# VH/VL binder on an ArsC family protein: what each change does

The binder covers a groove-side patch of the target where helices meet loops. Oily side chains lie beside acidic, basic and amide groups, so a good partner has to satisfy both kinds. The target is an ArsC family protein from Bacteria, a family that includes arsenate reductases. The binder is an antibody Fv, numbered sequentially along each chain.

Target sequence: MTIFCYPNCSTCKRAIAYLESNGISYSYRNIQTQRPDKRELEAIIRQSGKDSKKFFNTSGQVYRSLALKEKLSHLKDDQILELLSSDGMLVKRPLLVCEQGVLVGFKESEWDAFFIRRGDAS

Starting binder, VH and VL: VH: QVQLVQSGAEVKKPGSSVKVSCKASGGSFSDSLISWVRQAPGQGLEWMGGIIPFFGITNYAQKFQGRVTITADESTSTAYMELSSLRSEDTAVYYCARVVLSTRPGGPDIIVWGQGTLVTVSS VL: AIRMTQSPSSVSASVGDRVTITCRASQGSDYYVAWYQQKPGRAPKLLISTPNRLASGVPSRFSGGGSGRGFTLTISSLQLEDFATYYCQQYNLASSTFGQGTKVEIK

Structure prediction before any mutation:
């Protein structure tokens, strides 16, 4: 499984600690320098079953500086994908991708439920 | 293989406006950032603002807010920068640049510059 | 507003010298870094981005380094064609700032 993170992200640190405390193996990718390209991101979003807008890092400087909160409702799905793939700092982290599914952001209850279904947690 | 060709040099009087064009060829225009940068004679590079044409999203440097307008025409693959209320200190070479952040692991970003447009403001 | 502080402002050097130019950013997150070479009368030429990725066609004697807020450009063995002005840049989709420039002159 692969986790996309940014090193100075406190939420990413919590997610990494979660994986390690549960003995879960993972590959690390830096969301800025090793970001998913458009095709890979499209596949991740499709696999997640979530709305593409859920993948934005809404607390990030780029998101705020471009005023995307006010603009996203006017964009079509292909525009949303193009925007997300244009800058890794727009993508919400941590982003966890494996065969069984996708986790966007870190919420312990969501992660607990996911790994119970996968059979990695008691 | 993307090339940016800018409009020709201009001489302007103080208080007037100038509009510089930047035409992209040989690649995608709409999904990239078109950035505008100027350089006064003997001086450094100064970012003015940019546009992402596909989204119609602009942002400006605070120094130029209220005087600069950046637009794009996707049908002609051309970006425009208009600077109003010109002063002698606005005499500079004005560049456009196309910026695409790399999607390849370990690969560099793609940043291509236009040839520059000299704007001279004199009375 | 981001700021880039570039040093030194100039370097007097000979062919074969190692030259190091530094930039320090006021902010470290959500930004990318690039280095440019500019010769008189020409547009800037990209050398390095993010912050150590060599641009296509740029000689391997150019290298970038650093992380967070501190960045370097190194020319390992200066050639005649390397006498130029160099700029660092911090950028993203929303904004950009350039360093003040470093003029590398023949000694």
């Amino acid at each position: 499984m692969t986790i996309f993170c940014y090193p100075n992200c406190s939420t990413c640190k919590r997610a990494i600690a979660y994986l390690e405390s549960n003995g879960i193996s993972y590959s690390y990718r830096n969301i800025q320098t090793q970001r998913p390209d458009k095709r890979e991101l499209e596949a991740i979003i499709r696999q997640s079953g979530k709305d593409s807008k859920k993948f934005f890092n809404t607390s990030g400087q780029v998101y705020r500086s471009l005023a995307l909160k006010e603009k996203l409702s006017h964009l079509k799905d292909d525009q949303i994908l193009e925007l997300l793939s244009s800058d890794g700092m727009l993508v919400k982290r941590p982003l966890l991708v494996c065969e069984q599914g996708v986790l966007v952001g870190f919420k312990e209850s969501e992660w607990d439920a996911f790994f119970i279904r996968r059979g990695d947690a008691s | 293989q993307v090339q940016l060709v800018q409009s020709g040099a201009e001489v302007k009087k103080p208080g007037s406006s100038v509009k510089v064009s930047c035409k992209a060829s040989g690649g995608s225009f709409s999904d990239s950032l078109i950035s505008w940068v100027r350089q006064a004679p003997g001086q450094g590079l100064e970012w003015m603002g940019g546009i992402i044409p596909f989204f119609g999203i602009t942002n400006y440097a605070q120094k130029f807010q209220g005087r600069v307008t950046i637009t794009a025409d996707e049908s002609t693959s051309t970006a425009y920068m208009e600077l109003s209320s010109l002063r002698s200190e606005d005499t500079a070479v004005y560049y456009c640049a196309r910026v695409v952040l790399s999607t390849r692991p370990g690969g560099p970003d793609i940043i291509v510059w236009g040839q520059g447009t000299l704007v001279t403001v004199s009375s | 507003a981001i700021r880039m502080t570039q040093s030194p402002s100039s370097v007097s050097a000979s062919v074969g010298d190692r030259v190091t130019i530094t930039c320090r950013a006021s902010q470290g997150s959500d930004y990318y870094v690039a280095w440019y070479q500019q010769k008189p009368g020409r547009a800037p030429k990209l050398l390095i981005s993010t912050p150590n990725r060599l641009a296509s066609g740029v000689p391997s004697r150019f290298s970038g380094g650093g992380s967070g807020r501190g960045f370097t450009l190194t020319i390992s063995s200066l050639q005649l064609e390397d006498f130029a002005t160099y700029y660092c840049q911090q950028y993203n989709l929303a904004s950009s700032t350039f360093g003040q420039g470093t003029k590398v002159e023949i000694k």

On the target, Leu66, Leu75, Leu83 and Met89 supply the greasy contacts, Glu82 and Asp87 are acidic, and Arg35 and Arg93 are basic. In the starting design, VH mostly faces Leu66, Gln79, Glu82 and Arg35, while VL faces Gln61, Gln32 and Asp87.

All structures here are modelled, and every verdict on binding is likewise computed, from how a structure prediction model scores the interface; nothing is measured.

## Valine at VH 31, glycine at VH 104, glutamate at VL 29

Looking at VH aspartate 31 to valine, VH arginine 104 to glycine and VL serine 29 to glutamate together, the predicted binding verdict is favorable, and this variant becomes the parent. In CDR-H1, Asp31 sits near target Glu82, a like charge; Val31 only grazes it. In CDR-H3, Arg104 has no steady contact, and Gly104 just reaches Thr33. In CDR-L1, Ser29 skims Tyr6, whereas Glu29 packs there and forms a salt bridge with Arg93. Better charge matching probably helps, but the changes aren't separated.

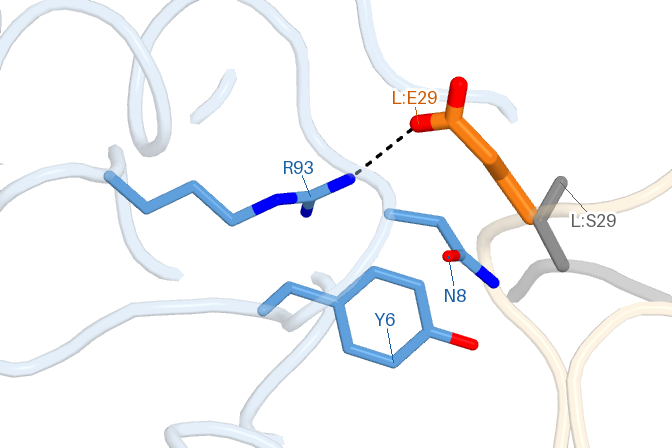
VL serine 29 to glutamate near target Tyr6, Asn8 and Arg93, with the old side chain gray, the new one orange and target residues blue. The close-ups each come from a single predicted structure, whose polar contacts are dashed; the text follows the consensus of the predictions, so the two can differ.

## Glutamate at VH 102

As a result of VH serine 102 to glutamate, predicted affinity toward the target is neither gained nor lost, so the parent stays. Ser102, in CDR-H3, hydrogen-bonds to target Arg35 through its backbone, and Glu102 keeps that bond. This likely explains the tolerance. Elsewhere, VH Ile57 gains packing on Lys71, while VL Glu29 loses its salt bridge with Arg93.

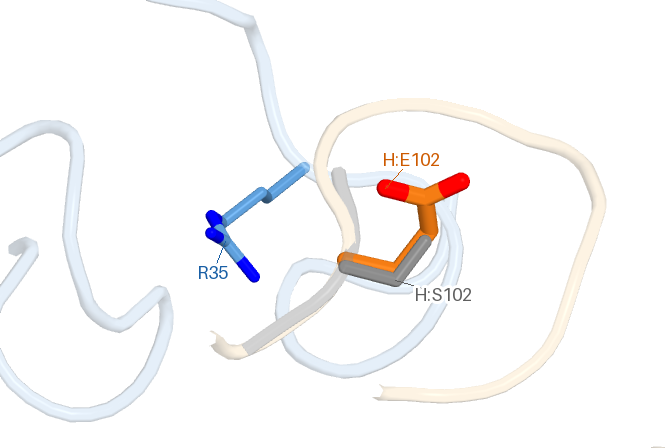
VH serine 102 to glutamate beside target Arg35.

## Isoleucine at VH 101, glutamine at VL 93, arginine at VL 95

After VH leucine 101 to isoleucine, VL leucine 93 to glutamine and VL serine 95 to arginine, the binder is predicted to show a large loss in affinity relative to the parent, which is kept. In the parent, CDR-H3 Leu101 packs on Asp87 and its backbone bonds to Arg35; CDR-L3 Leu93 packs on Ser86 and Asp87, and Ser95 hydrogen-bonds to Gln61. The model can't place the variant reliably, so its contacts can't be read and no single change can be blamed.

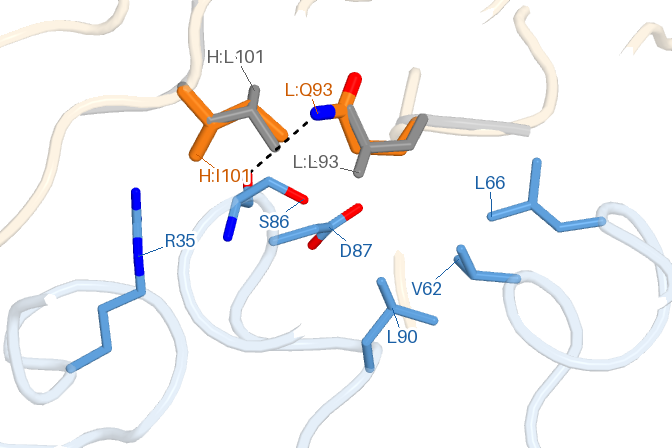
VL leucine 93 to glutamine and VH leucine 101 to isoleucine, with target Arg35, Val62, Leu66, Ser86, Asp87 and Leu90.

## Threonine at VL 30, serine at VL 50

Where VL aspartate 30 to threonine and VL threonine 50 to serine are made, this binder's predicted affinity slips, and the parent stays. CDR-L1 Asp30 pairs with target Arg93, bonds to the backbone of Gln61 and packs on Met89. Thr30 keeps only contacts with Gln61, probably because it has no charge to offer Arg93. In CDR-L2, Thr50 lightly touches Gln32 and Thr33; Ser50 has no steady contact. The share owed to each change is unknown.

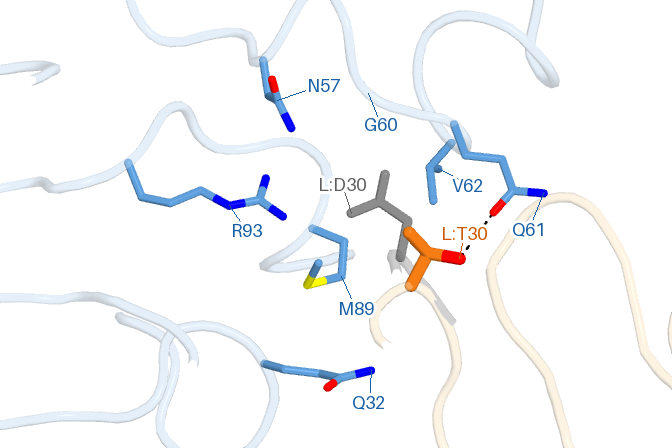
VL aspartate 30 to threonine, with target Gln32, Asn57, Gly60, Gln61, Val62, Met89 and Arg93.

## Leucine at VH 55, isoleucine at VL 93

If you make VH phenylalanine 55 to leucine and VL leucine 93 to isoleucine in this binder, predicted binding to the target stays put, and so does the parent. CDR-H2 Phe55 packs on Leu75, Gln79, Glu82 and Leu83; Leu55 retains Gln79 and Leu83. In CDR-L3, Ile93 gives up Ser86 but still packs on Asp87 and adds a backbone hydrogen bond to it. Both replacements stay hydrophobic, which plausibly keeps the fit.

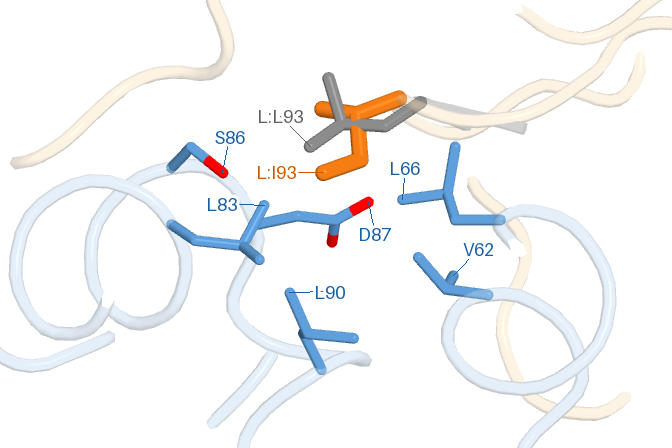
VL leucine 93 to isoleucine, with target Val62, Leu66, Leu83, Ser86, Asp87 and Leu90.

## Threonine at VH 100, alanine at VH 105

In the VH valine 100 to threonine and VH proline 105 to alanine variant, the binder's predicted hold on the target is stronger, and both changes pass into the new parent. Neither CDR-H3 position has a steady target contact before or after. Nearby, VH Thr103 gains a backbone-to-backbone hydrogen bond with Arg35, and VH Ile57 packs on Lys71; the VL Glu29 salt bridge with Arg93 is absent. These contacts don't settle why the variant improves.

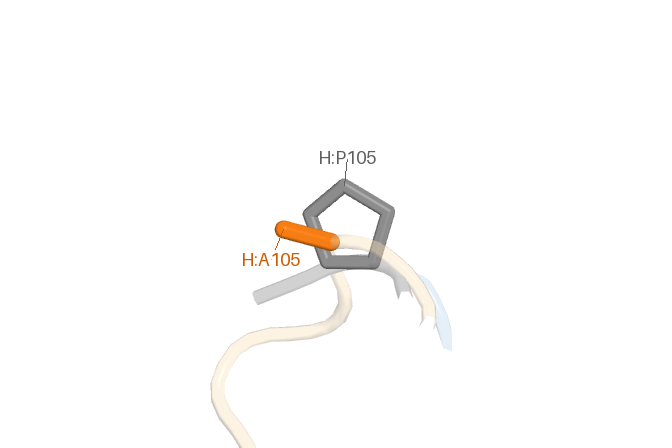
VH proline 105 to alanine, with no target residue close enough to be drawn.

## Tryptophan at VH 55, valine at VL 50

Looking at VH phenylalanine 55 to tryptophan with VL threonine 50 to valine, the predicted binding verdict is strongly unfavorable, and the parent stays. Trp55 still packs on target Leu75, Glu82 and Leu83 but drops Gln79, and neighboring VH Phe54 loses Glu82. Val50 packs on Thr33. Around Arg35, CDR-H3 swaps some bonds for others. Tryptophan's extra bulk may crowd this site, though the paired change leaves that open.

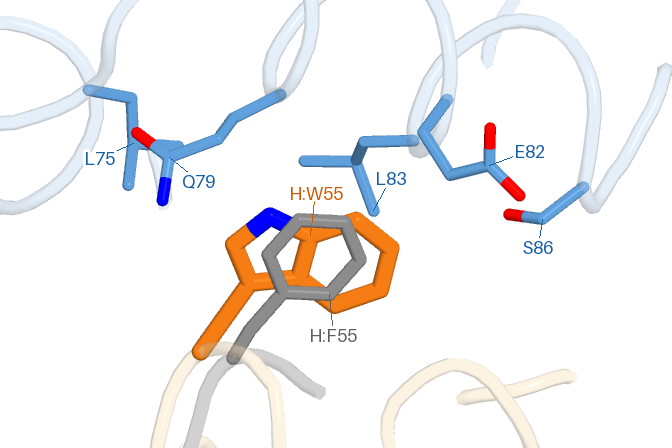
VH phenylalanine 55 to tryptophan, with target Leu75, Gln79, Glu82, Leu83 and Ser86.

## Arginine at VH 99

As a result of VH valine 99 to arginine, predicted affinity toward the target is lost, and the parent is retained. Val99, in CDR-H3, has no steady target contact. Arg99 comes close to target Arg35, and that like charge is the likely problem. VH Leu101 also loses its backbone bond to Arg35 and its packing on Asp87, shifting to Ser86.

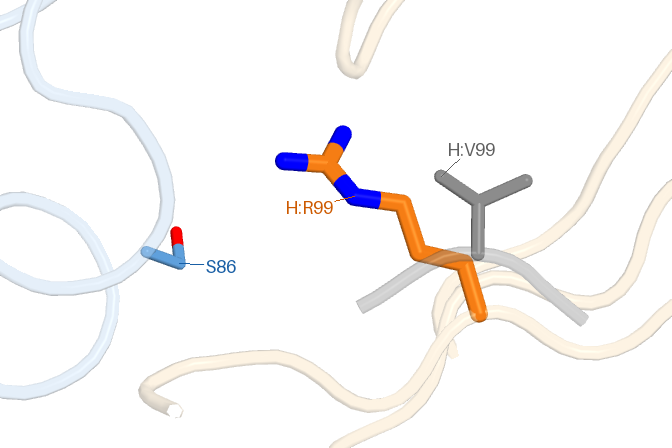
VH valine 99 to arginine near target Ser86.

## Serine at VH 29

After VH phenylalanine 29 to serine, the binder is predicted to show a gain in affinity over the parent, and it becomes the new one. Neither residue, in CDR-H1, steadily touches the target. Elsewhere, VH Ile52 now packs on Leu66, Gly104 forms a backbone-to-backbone bond with Arg35, and Asp109 makes a salt bridge with it; Leu101 and Thr103 give up their backbone bonds there. The direct contacts of position 29 don't explain the gain.

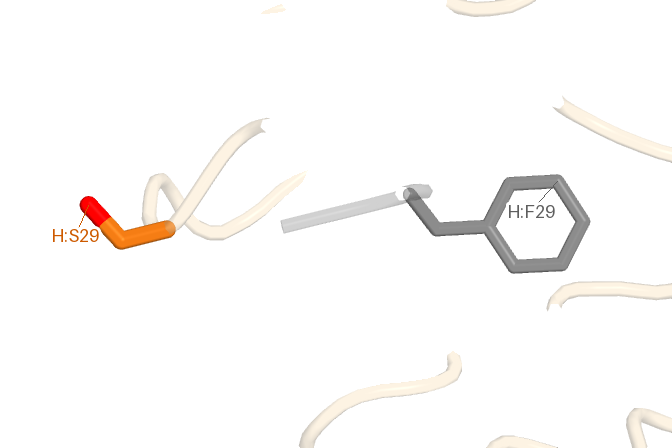
VH phenylalanine 29 to serine, the old binder laid onto the new pose, with no target residue close enough to be drawn.

## Aspartate at VH 31, leucine at VH 52, serine at VL 29

Where VH valine 31 to aspartate, VH isoleucine 52 to leucine and VL glutamate 29 to serine are made, this binder's modelled affinity slips, and the parent stays. Position 31 packs on target Ser86 either way. In CDR-H2, Ile52 packs on Leu66, but Leu52 merely brushes it. Glu29 packs on Tyr6 and Cys9 and pairs with Arg93; Ser29 only grazes Tyr6. Losing that charge pair may contribute, but the changes are inseparable.

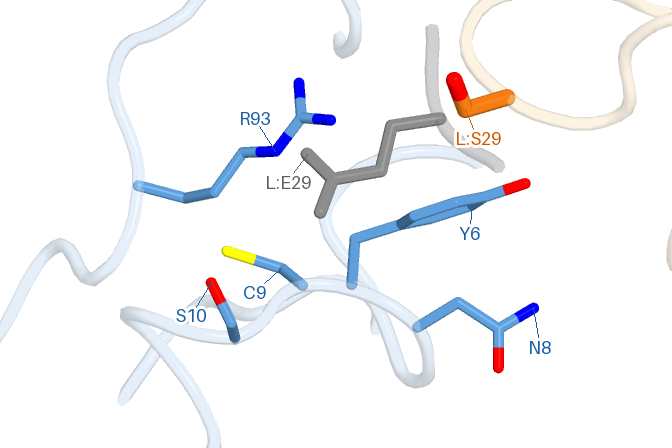
VL glutamate 29 to serine, with target Tyr6, Asn8, Cys9, Ser10 and Arg93.

## Valine at VH 55, glutamate at VH 109, lysine at VL 93

If you make VH phenylalanine 55 to valine, VH aspartate 109 to glutamate and VL leucine 93 to lysine in this binder, predicted binding to the target goes down sharply, and the parent stands. There, Phe55 packs on Leu75, Gln79, Glu82 and Leu83, Asp109 pairs with Arg35, and Leu93 packs on Asp87. The variant has no dependable modelled placement, so the contacts can't say which change does the harm.

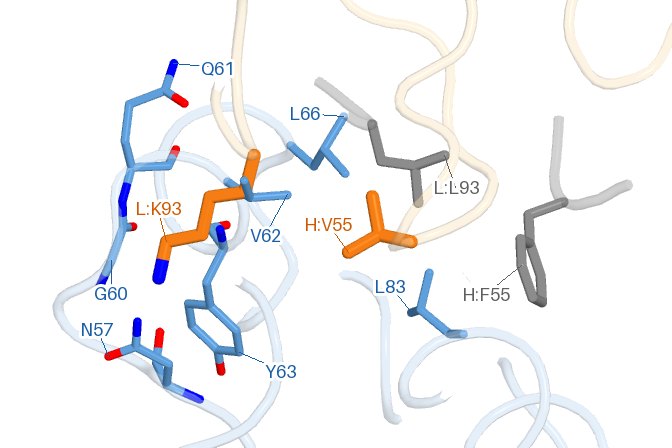
VL leucine 93 to lysine and VH phenylalanine 55 to valine, the variant laid onto the earlier design's pose, with target Asn57, Gly60, Gln61, Val62, Tyr63, Leu66 and Leu83.

## Threonine at VH 101, tyrosine at VL 30

In the VH leucine 101 to threonine and VL aspartate 30 to tyrosine variant, the binder's predicted hold on the target is much weaker, and the parent is unchanged. Leu101 packs on target Asp87; Thr101 moves to Ser86. Asp30 pairs with Arg93 and hydrogen-bonds to Asn57 and the Gln61 backbone. Tyr30 packs on Gly60, Gln61, Val62 and Met89 but loses those polar links. Its lack of charge is a likely factor, not an isolated one.

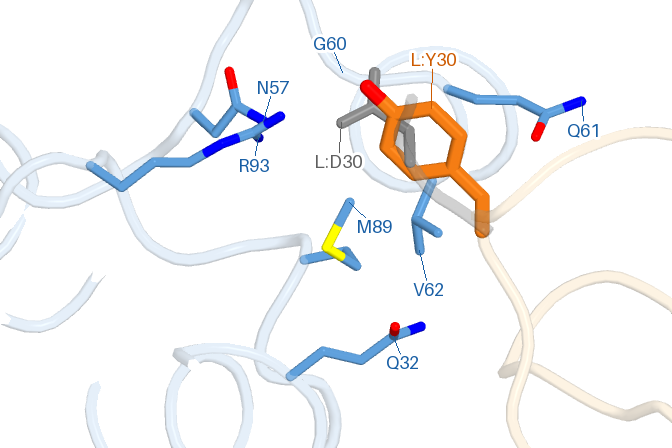
VL aspartate 30 to tyrosine, with target Gln32, Asn57, Gly60, Gln61, Val62, Met89 and Arg93.

## Arginine at VH 104

Looking at VH glycine 104 to arginine, the predicted binding verdict is strongly unfavorable, so glycine stays in the parent. Gly104 shares a backbone-to-backbone hydrogen bond with target Arg35; Arg104 has no steady contact. VH Thr103 also stops packing on Arg35 and Asp37. A large, positively charged side chain probably suits this spot near Arg35 poorly. Here the change stands alone.

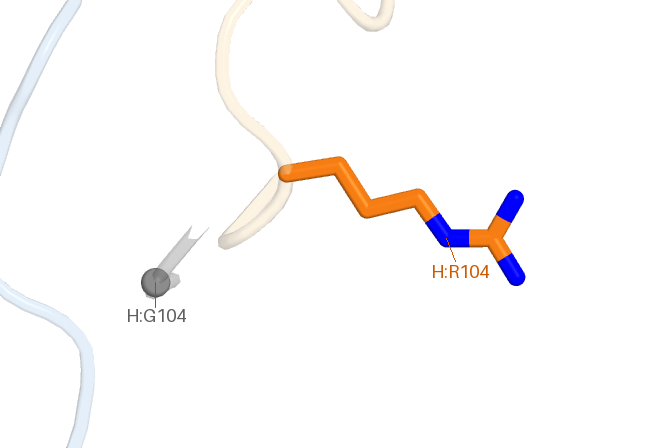
VH glycine 104 to arginine, the old binder laid onto the new pose, with no target residue close enough to be drawn.

## Valine at VH 52

As a result of VH isoleucine 52 to valine, much predicted affinity toward the target is lost, and the parent remains. Ile52 packs on target Leu66, while the smaller Val52 makes no steady contact, probably because it falls short. VH Phe55 also loses Glu82, and VH Thr103 loses Arg35.

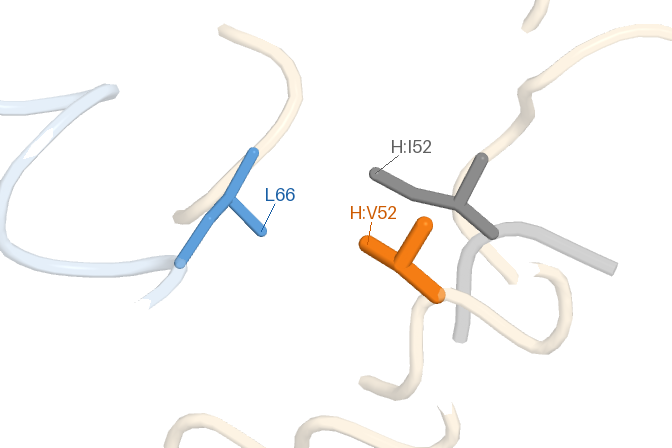
VH isoleucine 52 to valine beside target Leu66.

## Asparagine at VH 31, asparagine at VL 50

After VH valine 31 to asparagine and VL threonine 50 to asparagine, the binder is predicted to show a large loss in affinity relative to the parent, which stays in place. Val31 packs on target Ser86 and Thr50 on Gln32; both asparagines make only light contact. VH Ile52 loses Leu66, and Gly104 loses its backbone bond with Arg35. Asparagine's polarity may suit position 31 less well, but the pairing prevents a firm assignment.

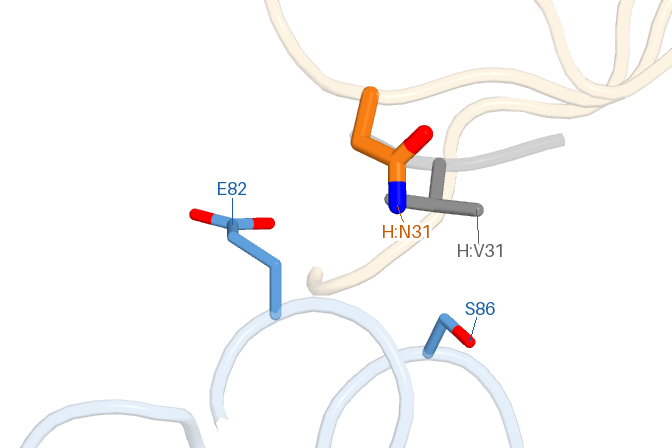
VH valine 31 to asparagine near target Glu82 and Ser86.

## The best design

The best design is the parent set by VH serine 29. It also carries VH valine 31, threonine 100, glycine 104 and alanine 105, plus VL glutamate 29. Its predicted binding is far better than the starting design's.

Final binder, VH and VL: VH: QVQLVQSGAEVKKPGSSVKVSCKASGGSSSVSLISWVRQAPGQGLEWMGGIIPFFGITNYAQKFQGRVTITADESTSTAYMELSSLRSEDTAVYYCARVTLSTGAGGPDIIVWGQGTLVTVSS VL: AIRMTQSPSSVSASVGDRVTITCRASQGEDYYVAWYQQKPGRAPKLLISTPNRLASGVPSRFSGGGSGRGFTLTISSLQLEDFATYYCQQYNLASSTFGQGTKVEIK

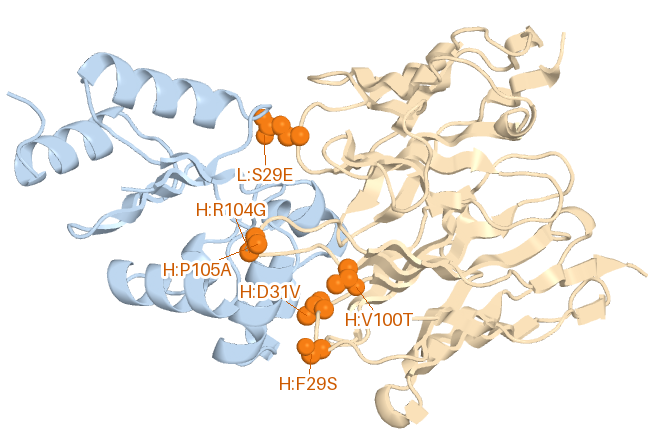
The whole final complex, with the target pale blue, the binder pale orange and side chains that differ from the start as orange spheres.

## What this target wants from a binder

The predictions favor a hydrophobic CDR-H2 against the target's helices. Isoleucine at VH 52 reaches Leu66, and valine alone there costs much. At VH 55, phenylalanine works and leucine appears tolerated; tryptophan and valine both sit in much weaker variants, but never alone.

Around target Arg35, they favor glycine at VH 104 and no added positive charge at VH 99 or 104. VH 102 tolerates glutamate, consistent with a contact made through the backbone. Leucine at VH 101 is the safer choice, though its replacements were always tested in company.

On VL, aspartate 30 suits Arg93 and the polar groups around Gln61; threonine and tyrosine both accompany losses. Glutamate 29 can also pair with Arg93, but that bridge comes and goes without a consistent penalty. Position 93 seems to accept leucine or isoleucine, while glutamine and lysine appear only in failing combinations. Keeping threonine at VL 50 and valine at VH 31 is prudent, not proven.

Finally, VH 29, 100 and 105 show that changes without direct target contact can accompany predicted gains, for reasons the contacts leave open.